# Computed nanobody replacements against a DUF6794 domain-containing protein

The target is a DUF6794 domain-containing protein from Chlorobiaceae: MPKKSHWPKTIKNATERIIAQMSEEDKRTLRGTNKEELAKFNFGMGVYIRNKFGLFDGNEALMKACALSQHGEIYNIFYGDDPDSAAGVIIEAVWKELKSAA

The starting nanobody, with residues numbered sequentially along the chain: DVQLVESGGGLVQPGGSLRLSCAASGDISLTLLSGWYRQAPGKQRELVATIREGDRTNYADSVKGRFTISRDNAKNTVYLQMNSLRPEDTAVYYCNALLLISLLKERDYWGQGTLVTVSS

Folding the sequences together gives this model.
């Protein structure tokens, strides 16, 4: 696992790292996926995100960024951190970036 | 590259117990799912048990309550504890791991199998 100091701390940085690792075939596949079907990637790509970005291991900055993106600051007080949901936020962010860059 | 090696098979009497081990070599850090399958002579290979992220497990109905899958991440090893063995459990047992080989692609890896014989 990468050292804690190397985990991305923002959704933007997480997105950039993922895209830099993606093959052109994977980019094409994700770009062609409908928003409603993105949840299917939480099994494979989501496991990568949760483990490589330390979402179970104390990456509080990235976890908070994902929670704020979903719920805003007020709702963040009432909702706990959830690595599955955070991985979903990051997958959607990657998907949006790949669609806008096409 | 990834290799899986099973051990722990053998001959055991009905009601006995065995523990199978599946040791992995290579980079298994992105394992999505590990499991055990078995194949009796002349039959199709069937699922026995799986374990995935969060130690979530699933079992075939025929083994529930008798078999337990577990893992030791420090040893890169997946286990199958088989209790209350029956003659119909006789089969070659195969270890399987599903790994993420790119962000959107998976690949199955299989061991060579270990024979379990349950006989009087």
């Amino acid at each position: 696992m990468p050292k804690k100091s190397h985990w991305p701390k923002t959704i933007k940085n997480a997105t950039e790292r993922i895209i830099a690792q993606m093959s052109e075939e994977d980019k094409r596949t994700l770009r062609g996926t409908n928003k409603e079907e993105l949840a299917k990637f939480n099994f494979g790509m989501g496991v990568y995100i949760r483990n490589k970005f330390g979402l179970f291991d104390g990456n509080e900055a990235l976890m908070k960024a994902c929670a704020l993106s979903q719920h805003g600051e007020i709702y963040n007080i009432f909702y706990g951190d959830d690595p599955d949901s955070a991985a979903g936020v990051i997958i959607e962010a990657v998907w949006k970036e790949l669609k806008s860059a096409a | 590259d990834v290799q899986l090696v099973e051990s722990g098979g053998g001959l055991v009497q009905p009601g006995g117990s065995l523990r199978l081990s599946c040791a992995a070599s290579g980079d298994i850090s992105l394992t999505l799912l590990s499991g055990w399958y078995r194949q009796a002579p002349g039959k199709q290979r069937e699922l026995v048990a799986t374990i995935r992220e969060g130690d979530r497990t699933n079992y075939a109905d025929s083994v529930k309550g008798r078999f337990t899958i577990s893992r030791d991440n420090a040893k890169n090893t997946v286990y199958l504890q088989m209790n209350s063995l029956r003659p119909e459990d006789t089969a070659v047992y195969y270890c399987n791991a599903l790994l993420l080989i790119s962000l959107l692609k998976e690949r199955d890896y299989w061991g060579q199998g270990t024979l379990v014989t349950v006989s009087s």

Every structure and every binding outcome below comes from a structure prediction model; none has been measured in the laboratory.

## Trial 1: L98I, L100K and L104I

Trial 1 makes three CDR3 replacements in the starting design, the first incumbent: L98I, L100K and L104I. The variant is predicted to bind worse, so the incumbent stays. In the incumbent, L104 reaches target residues D26, T29, L30, F41 and M45, and its backbone hydrogen-bonds to D26. I104 loses that bond and the contacts with L30 and M45. I98 still meets target F43, while K100 hardly reaches G44. The thinner contact around position 104 probably contributes, but the three effects cannot be separated.

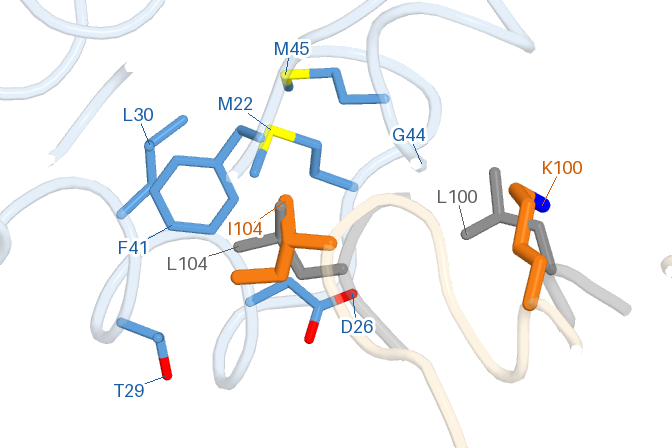
Binder replacements L104I and L100K, with the old side chains in gray, the new ones in orange and target residues including D26, L30, G44 and M45 in blue. Each close-up shows one of several predicted models, with close polar atoms joined by dashes; only those that persist from model to model count as bonds in the text.

## Trial 2: L98Y, S102A and L104F

This trial combines three CDR3 replacements: L98Y, S102A and L104F. Computed binding goes down, and the incumbent is unchanged. S102 hydrogen-bonds to target D26; A102 has no hydroxyl and makes no lasting contact. Y98 only grazes F43, which L98 covers. F104 keeps D26 and F41 and gains M22, but loses T29, L30, M45 and the backbone bond to D26. Lost hydrogen bonding at D26 is a likely factor, though the replacements are not tested singly.

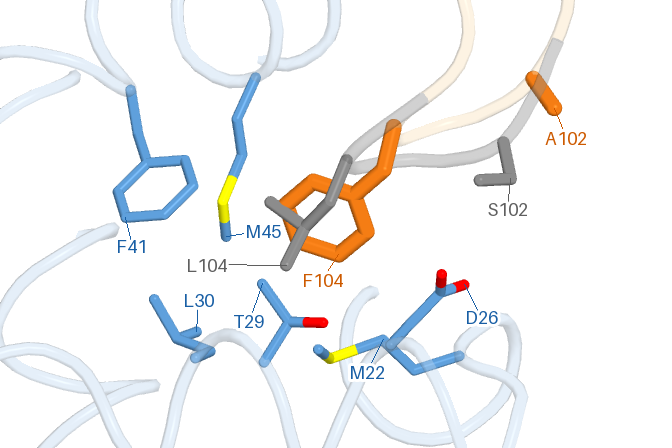
Binder replacements L104F and S102A beside target residues including M22, D26, F41 and M45.

## Trial 3: S29R and L103R

S29R in CDR1 is paired with L103R in CDR3. The pair is strongly disfavored by the calculation, and the incumbent carries on. S29 makes only marginal contact with target K52. L103 is far more engaged, lying against I18, Q21, M22 and Y48 while its backbone hydrogen-bonds to D26. The model gives no dependable placement for the variant, so its contacts cannot be read. A plausible reason is that R103 brings a charge to a largely nonpolar patch, but R29 may contribute too.

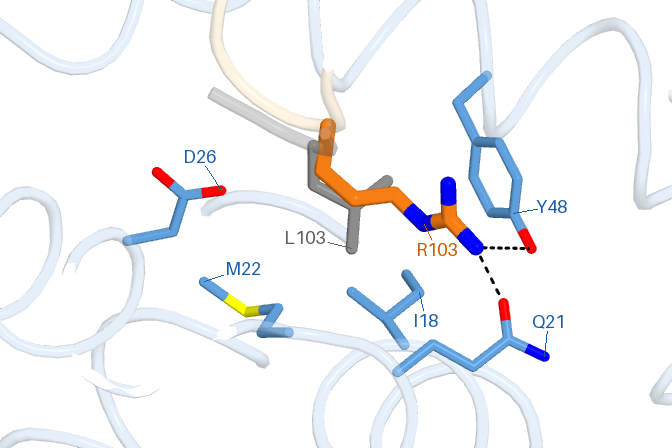
Binder replacement L103R near target residues I18, Q21, M22, D26 and Y48.

## Trial 4: L30Y

L30Y is a single replacement in CDR1. Predicted binding is about the same, and the incumbent is kept. L30 rests on target Y48 and K52. Y30 holds Y48, adds V47 and N51, and forms a hydrogen bond with N51, but gives up K52. The likely reading is that the gains and the loss roughly cancel.

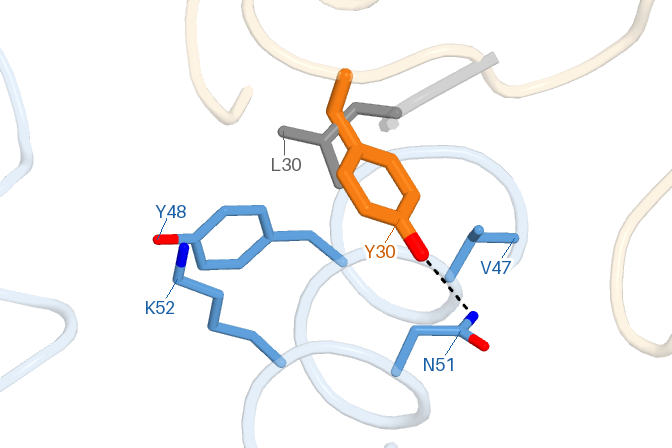
Binder replacement L30Y with target residues V47, Y48, N51 and K52.

## Trial 5: L30D, L32F and L104K

Here L30D and L32F alter CDR1 while L104K alters CDR3. The modelled interface deteriorates badly, and the incumbent remains. In it, L32 covers target F43, G44 and V47, L30 covers Y48 and K52, and L104 fills the area bounded by T29, L30, F41 and M45. No trustworthy pose emerges for the variant. Placing charge at two nonpolar contact positions, 30 and 104, is a reasonable explanation, although the share of each replacement is unknown.

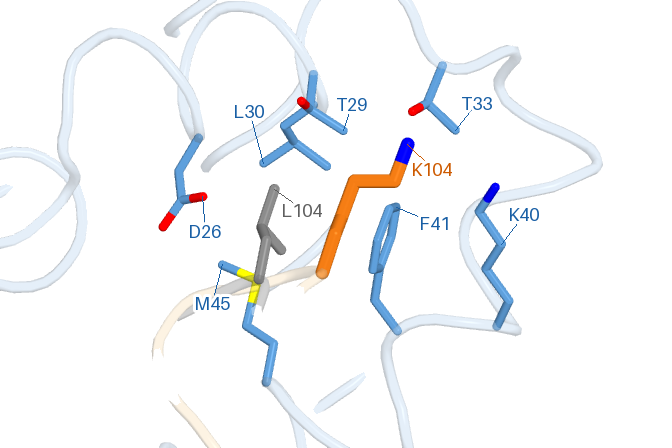
Binder replacement L104K, with the variant laid onto the earlier design's pose, near target residues including D26, T29, L30, F41 and M45.

## Trial 6: L30P and L104N

L30P in CDR1 and L104N in CDR3 are tried together. The variant is predicted to bind much more weakly, and the incumbent holds its place. Again the model cannot settle on a pose, so there are no new contacts to compare. N104 is polar where L104 meets target L30, F41 and M45, which may be costly; P30 may also disturb CDR1, and the trial does not distinguish them.

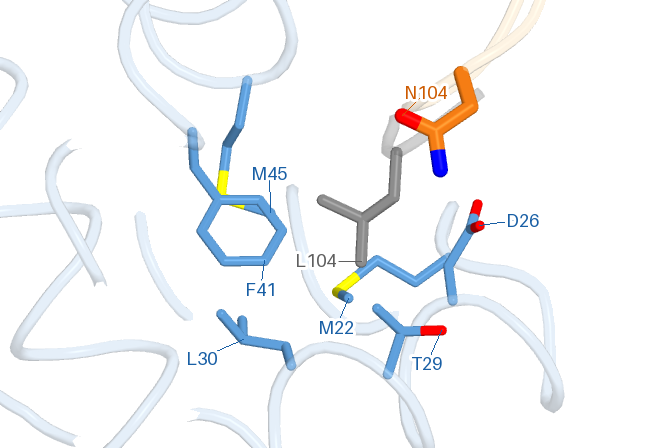
Binder replacement L104N beside target residues including D26, T29, L30, F41 and M45.

## Trial 7: L32Y

The only replacement is L32Y, in CDR1. It is predicted to bind worse, leaving the incumbent in place. Y32 still lies against target F43 and V47 but loses G44. Changes also appear at a distance: the backbones of L103 and L104 both lose their hydrogen bonds to D26, while binder R52 gains a salt bridge with target D84. Tyrosine's extra bulk probably fits less well beside G44, with the CDR3 losses adding to the cost.

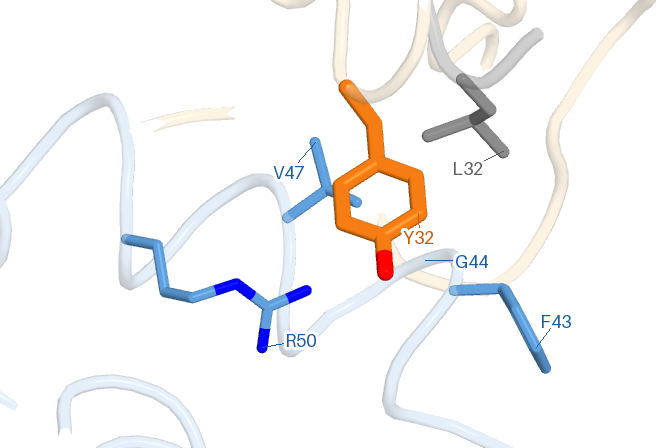
Binder replacement L32Y near target residues F43, G44, V47 and R50.

## Trial 8: L104P and K105L

Two neighboring CDR3 residues change: L104P and K105L. Computed binding goes down sharply, and the incumbent stays. L104 supplies both nonpolar contact and a backbone hydrogen bond to target D26, while K105 forms a salt bridge with E25. The variant has no reliable pose. Proline lacks the backbone hydrogen needed to donate a hydrogen bond, and leucine cannot pair with E25; either could matter.

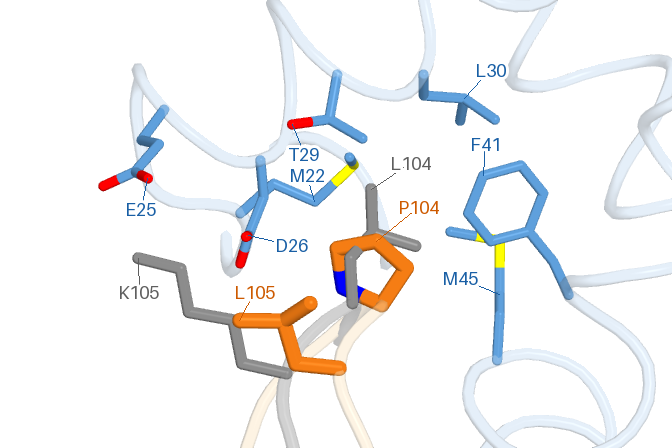
Binder replacements L104P and K105L with target residues including E25, D26, L30, F41 and M45.

## Trial 9: R52S and L103M

R52S in CDR2 is combined with L103M in CDR3. The modelled interface improves, and this variant becomes the incumbent. R52 has only a glancing contact with target F43, and S52 has none that lasts. M103 keeps I18, M22, Y48 and the backbone hydrogen bond to D26, trading Q21 for M45. Elsewhere, L30 and E53 gain V47, while L30 loses K52 and L104 loses M45. Methionine is nonpolar and flexible, which probably suits this patch, but R52S may share the credit.

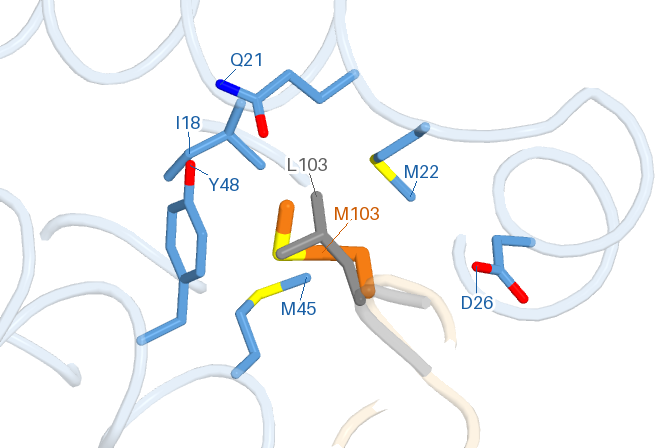
Binder replacement L103M beside target residues I18, Q21, M22, D26, M45 and Y48.

## Trial 10: S29L, L33I and K105R

This trial makes S29L and L33I in CDR1 and K105R in CDR3. The set is favored by the calculation and becomes the incumbent. L29 now meets target Y48, where S29 has no stable partner, and I33 touches F43, which L33 does not. K105 pairs with E25; R105 forms salt bridges with both E25 and D26. Added nonpolar contact and a broader charge pairing could each help, and the trial cannot rank them.

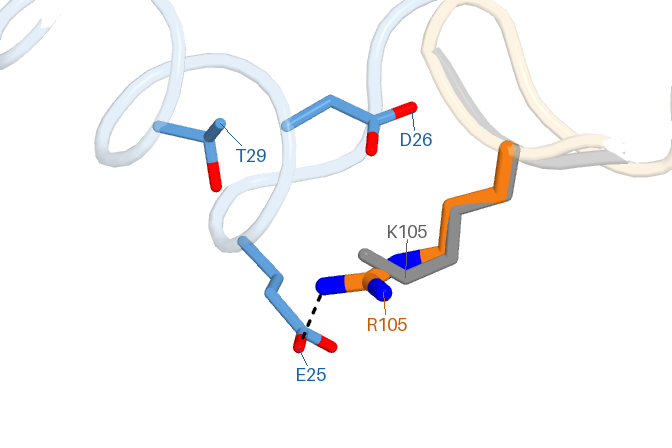
Binder replacement K105R near target residues E25, D26 and T29.

## Trial 11: I28V

I28V trims one CDR1 side chain slightly. Predicted binding is essentially unchanged, and the incumbent is retained. Neither I28 nor V28 has a lasting contact with the target. A small change between two nonpolar residues away from the interface would be expected to matter little.

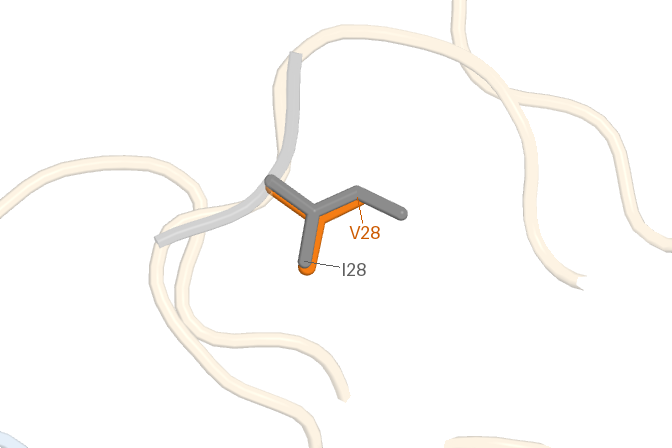
Binder replacement I28V, with no target residue close enough to be drawn.

## Trial 12: L29E and L32F

L29E and L32F both fall in CDR1. The variant is predicted to bind far more weakly, so the incumbent remains. E29 exchanges its nonpolar contact with target Y48 for a salt bridge with K52. F32 keeps V47 but loses F43 and G44, and L30 no longer touches V47 or Y48. The new salt bridge apparently does not repay the lost nonpolar contact, though the pair leaves each replacement's share open.

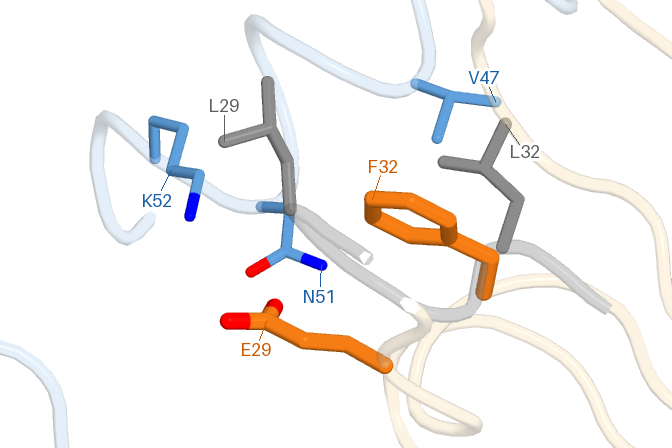
Binder replacements L32F and L29E, with the old binder laid onto the new pose, near target residues V47, N51 and K52.

## Trial 13: L30Y

L30Y returns, now on an incumbent carrying S52, M103, L29, I33 and R105. This time it is predicted to bind more tightly, and it is carried forward. L30 meets target V47 and Y48; Y30 keeps both and adds N51 and K52. Tyrosine's larger aromatic side chain probably covers more of this surface. Unlike in trial 4, the replacement costs no contact at K52, which may be why the outcome differs.

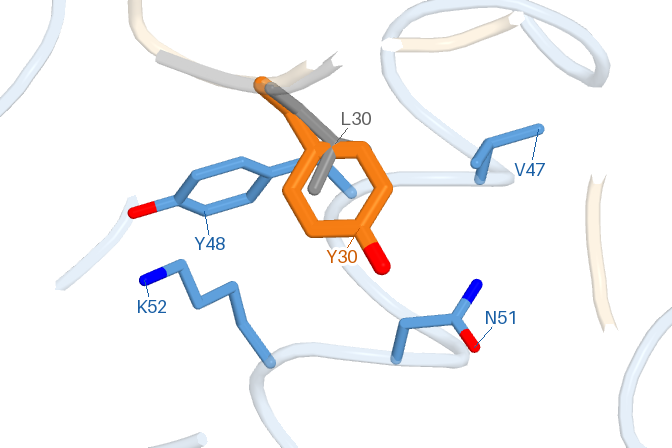
Binder replacement L30Y beside target residues V47, Y48, N51 and K52.

## Trial 14: G54L

G54L adds a side chain in CDR2. Computed binding goes down, and the incumbent is kept. G54 has no stable contact, and L54 merely skims target F56. Meanwhile, neighboring E53 loses its salt bridge with R50 and its hydrogen bond to N51, and Y30 gives up Y48 while gaining a hydrogen bond to N51. The added bulk probably disturbs E53 without earning much contact of its own.

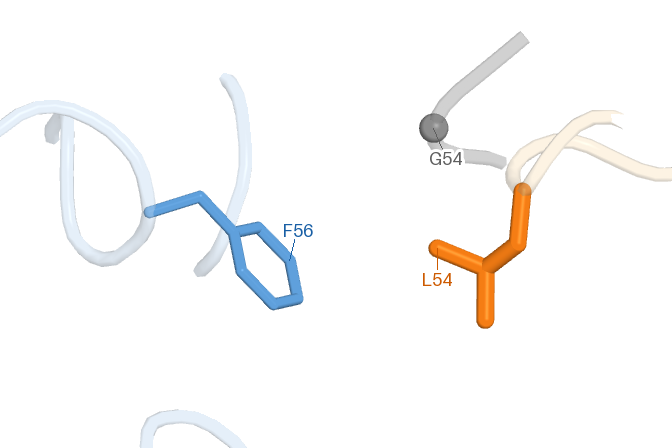
Binder replacement G54L near target residue F56.

## Trial 15: N58D and I101V

N58D in CDR2 is tried with I101V in CDR3. The calculation sees little difference, and the incumbent stays. None of the old or new side chains makes a lasting contact with the target, which is consistent with the flat result. Strictly, the trial shows only that the two together are tolerated.

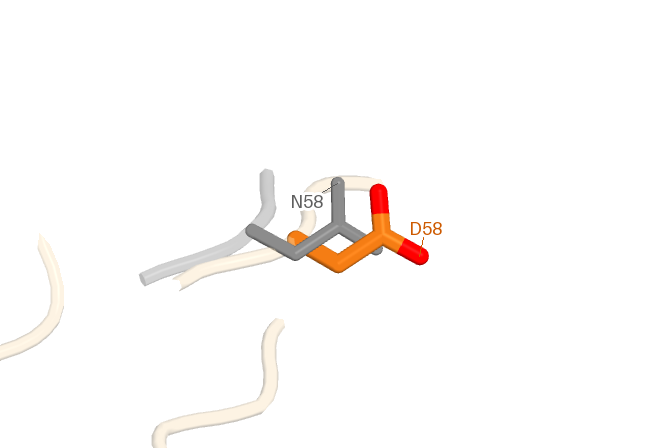
Binder replacement N58D, with no target residue close enough to be drawn.

## Trial 16: L29G

L29G removes a CDR1 side chain and changes nothing else. The modelled interface deteriorates severely, and the incumbent is unchanged. L29 lies against target Y48, whereas G29 makes no stable contact; E53 gains direct contact with R50. Losing the nonpolar side chain probably matters, but one missing contact does not fully explain so large a drop.

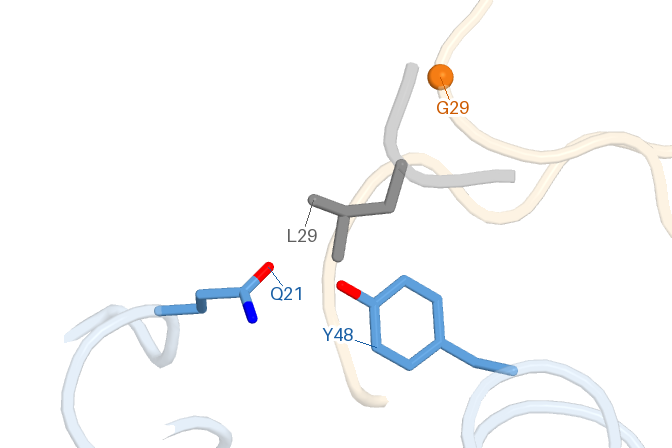
Binder replacement L29G with target residues Q21 and Y48.

## Trial 17: L32S and E53Q

L32S in CDR1 is joined by E53Q in CDR2. The pair is predicted to bind much worse, and the incumbent stands. S32 only brushes target F43 and V47 and loses G44. Q53 retains its hydrogen bond to N51 and contact with F56, but without a negative charge it has no salt bridge with R50. Y30 also leaves Y48, and I33 leaves F43. Loss of nonpolar cover and loss of charge pairing are both plausible causes.

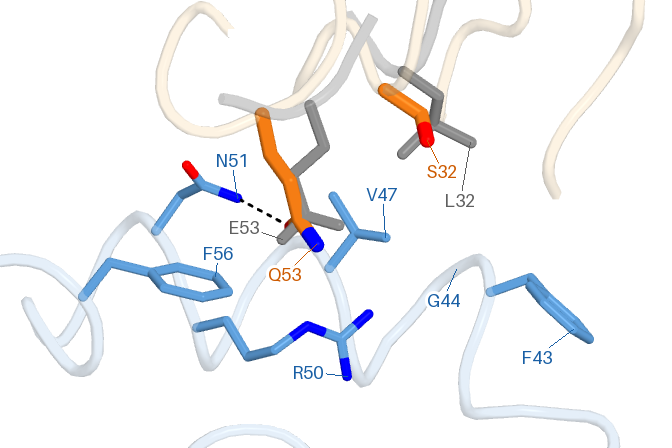
Binder replacements E53Q and L32S near target residues including F43, G44, V47, R50 and N51.

## The overall best design

The overall best is the variant from trial 13, which carries S29L, L30Y, L33I, R52S, L103M and K105R. It is predicted to bind far better than the starting design, with a confidently modelled interface.

The final nanobody: DVQLVESGGGLVQPGGSLRLSCAASGDILYTLISGWYRQAPGKQRELVATISEGDRTNYADSVKGRFTISRDNAKNTVYLQMNSLRPEDTAVYYCNALLLISMLRERDYWGQGTLVTVSS

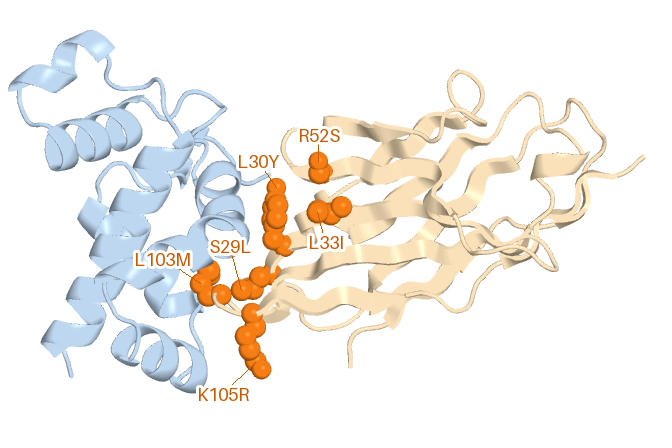
The whole final complex, with the target in pale blue, the binder in pale orange and the side chains that differ from the start as orange spheres.

## What this target wants from a binder

The predictions favor a nonpolar CDR1 surface against target F43, G44, V47 and Y48. At position 32, leucine is the best residue tried: tyrosine alone is worse, while phenylalanine and serine appear only in losing combinations. Position 29 favors leucine, and glycine alone is very costly there. Tyrosine at 30 helps only in the later background.

In CDR3, position 103 favors a flexible nonpolar side chain facing I18, M22, M45 and Y48, and position 104 favors leucine beside T29, L30, F41 and M45. Their backbones also hydrogen-bond to D26. Replacements at 104 all lose, but always with partners, so its own weight is uncertain. A positive charge at 105 suits E25 and D26, and S102 offers D26 another hydrogen bond.

In CDR2, E53 pairs with R50, and G54 is best left small. The predictions advise against charge at 30, 103 or 104, though that evidence comes from combined replacements. Positions 28, 58 and 101, which lie off the interface, offer little to gain in the changes tried.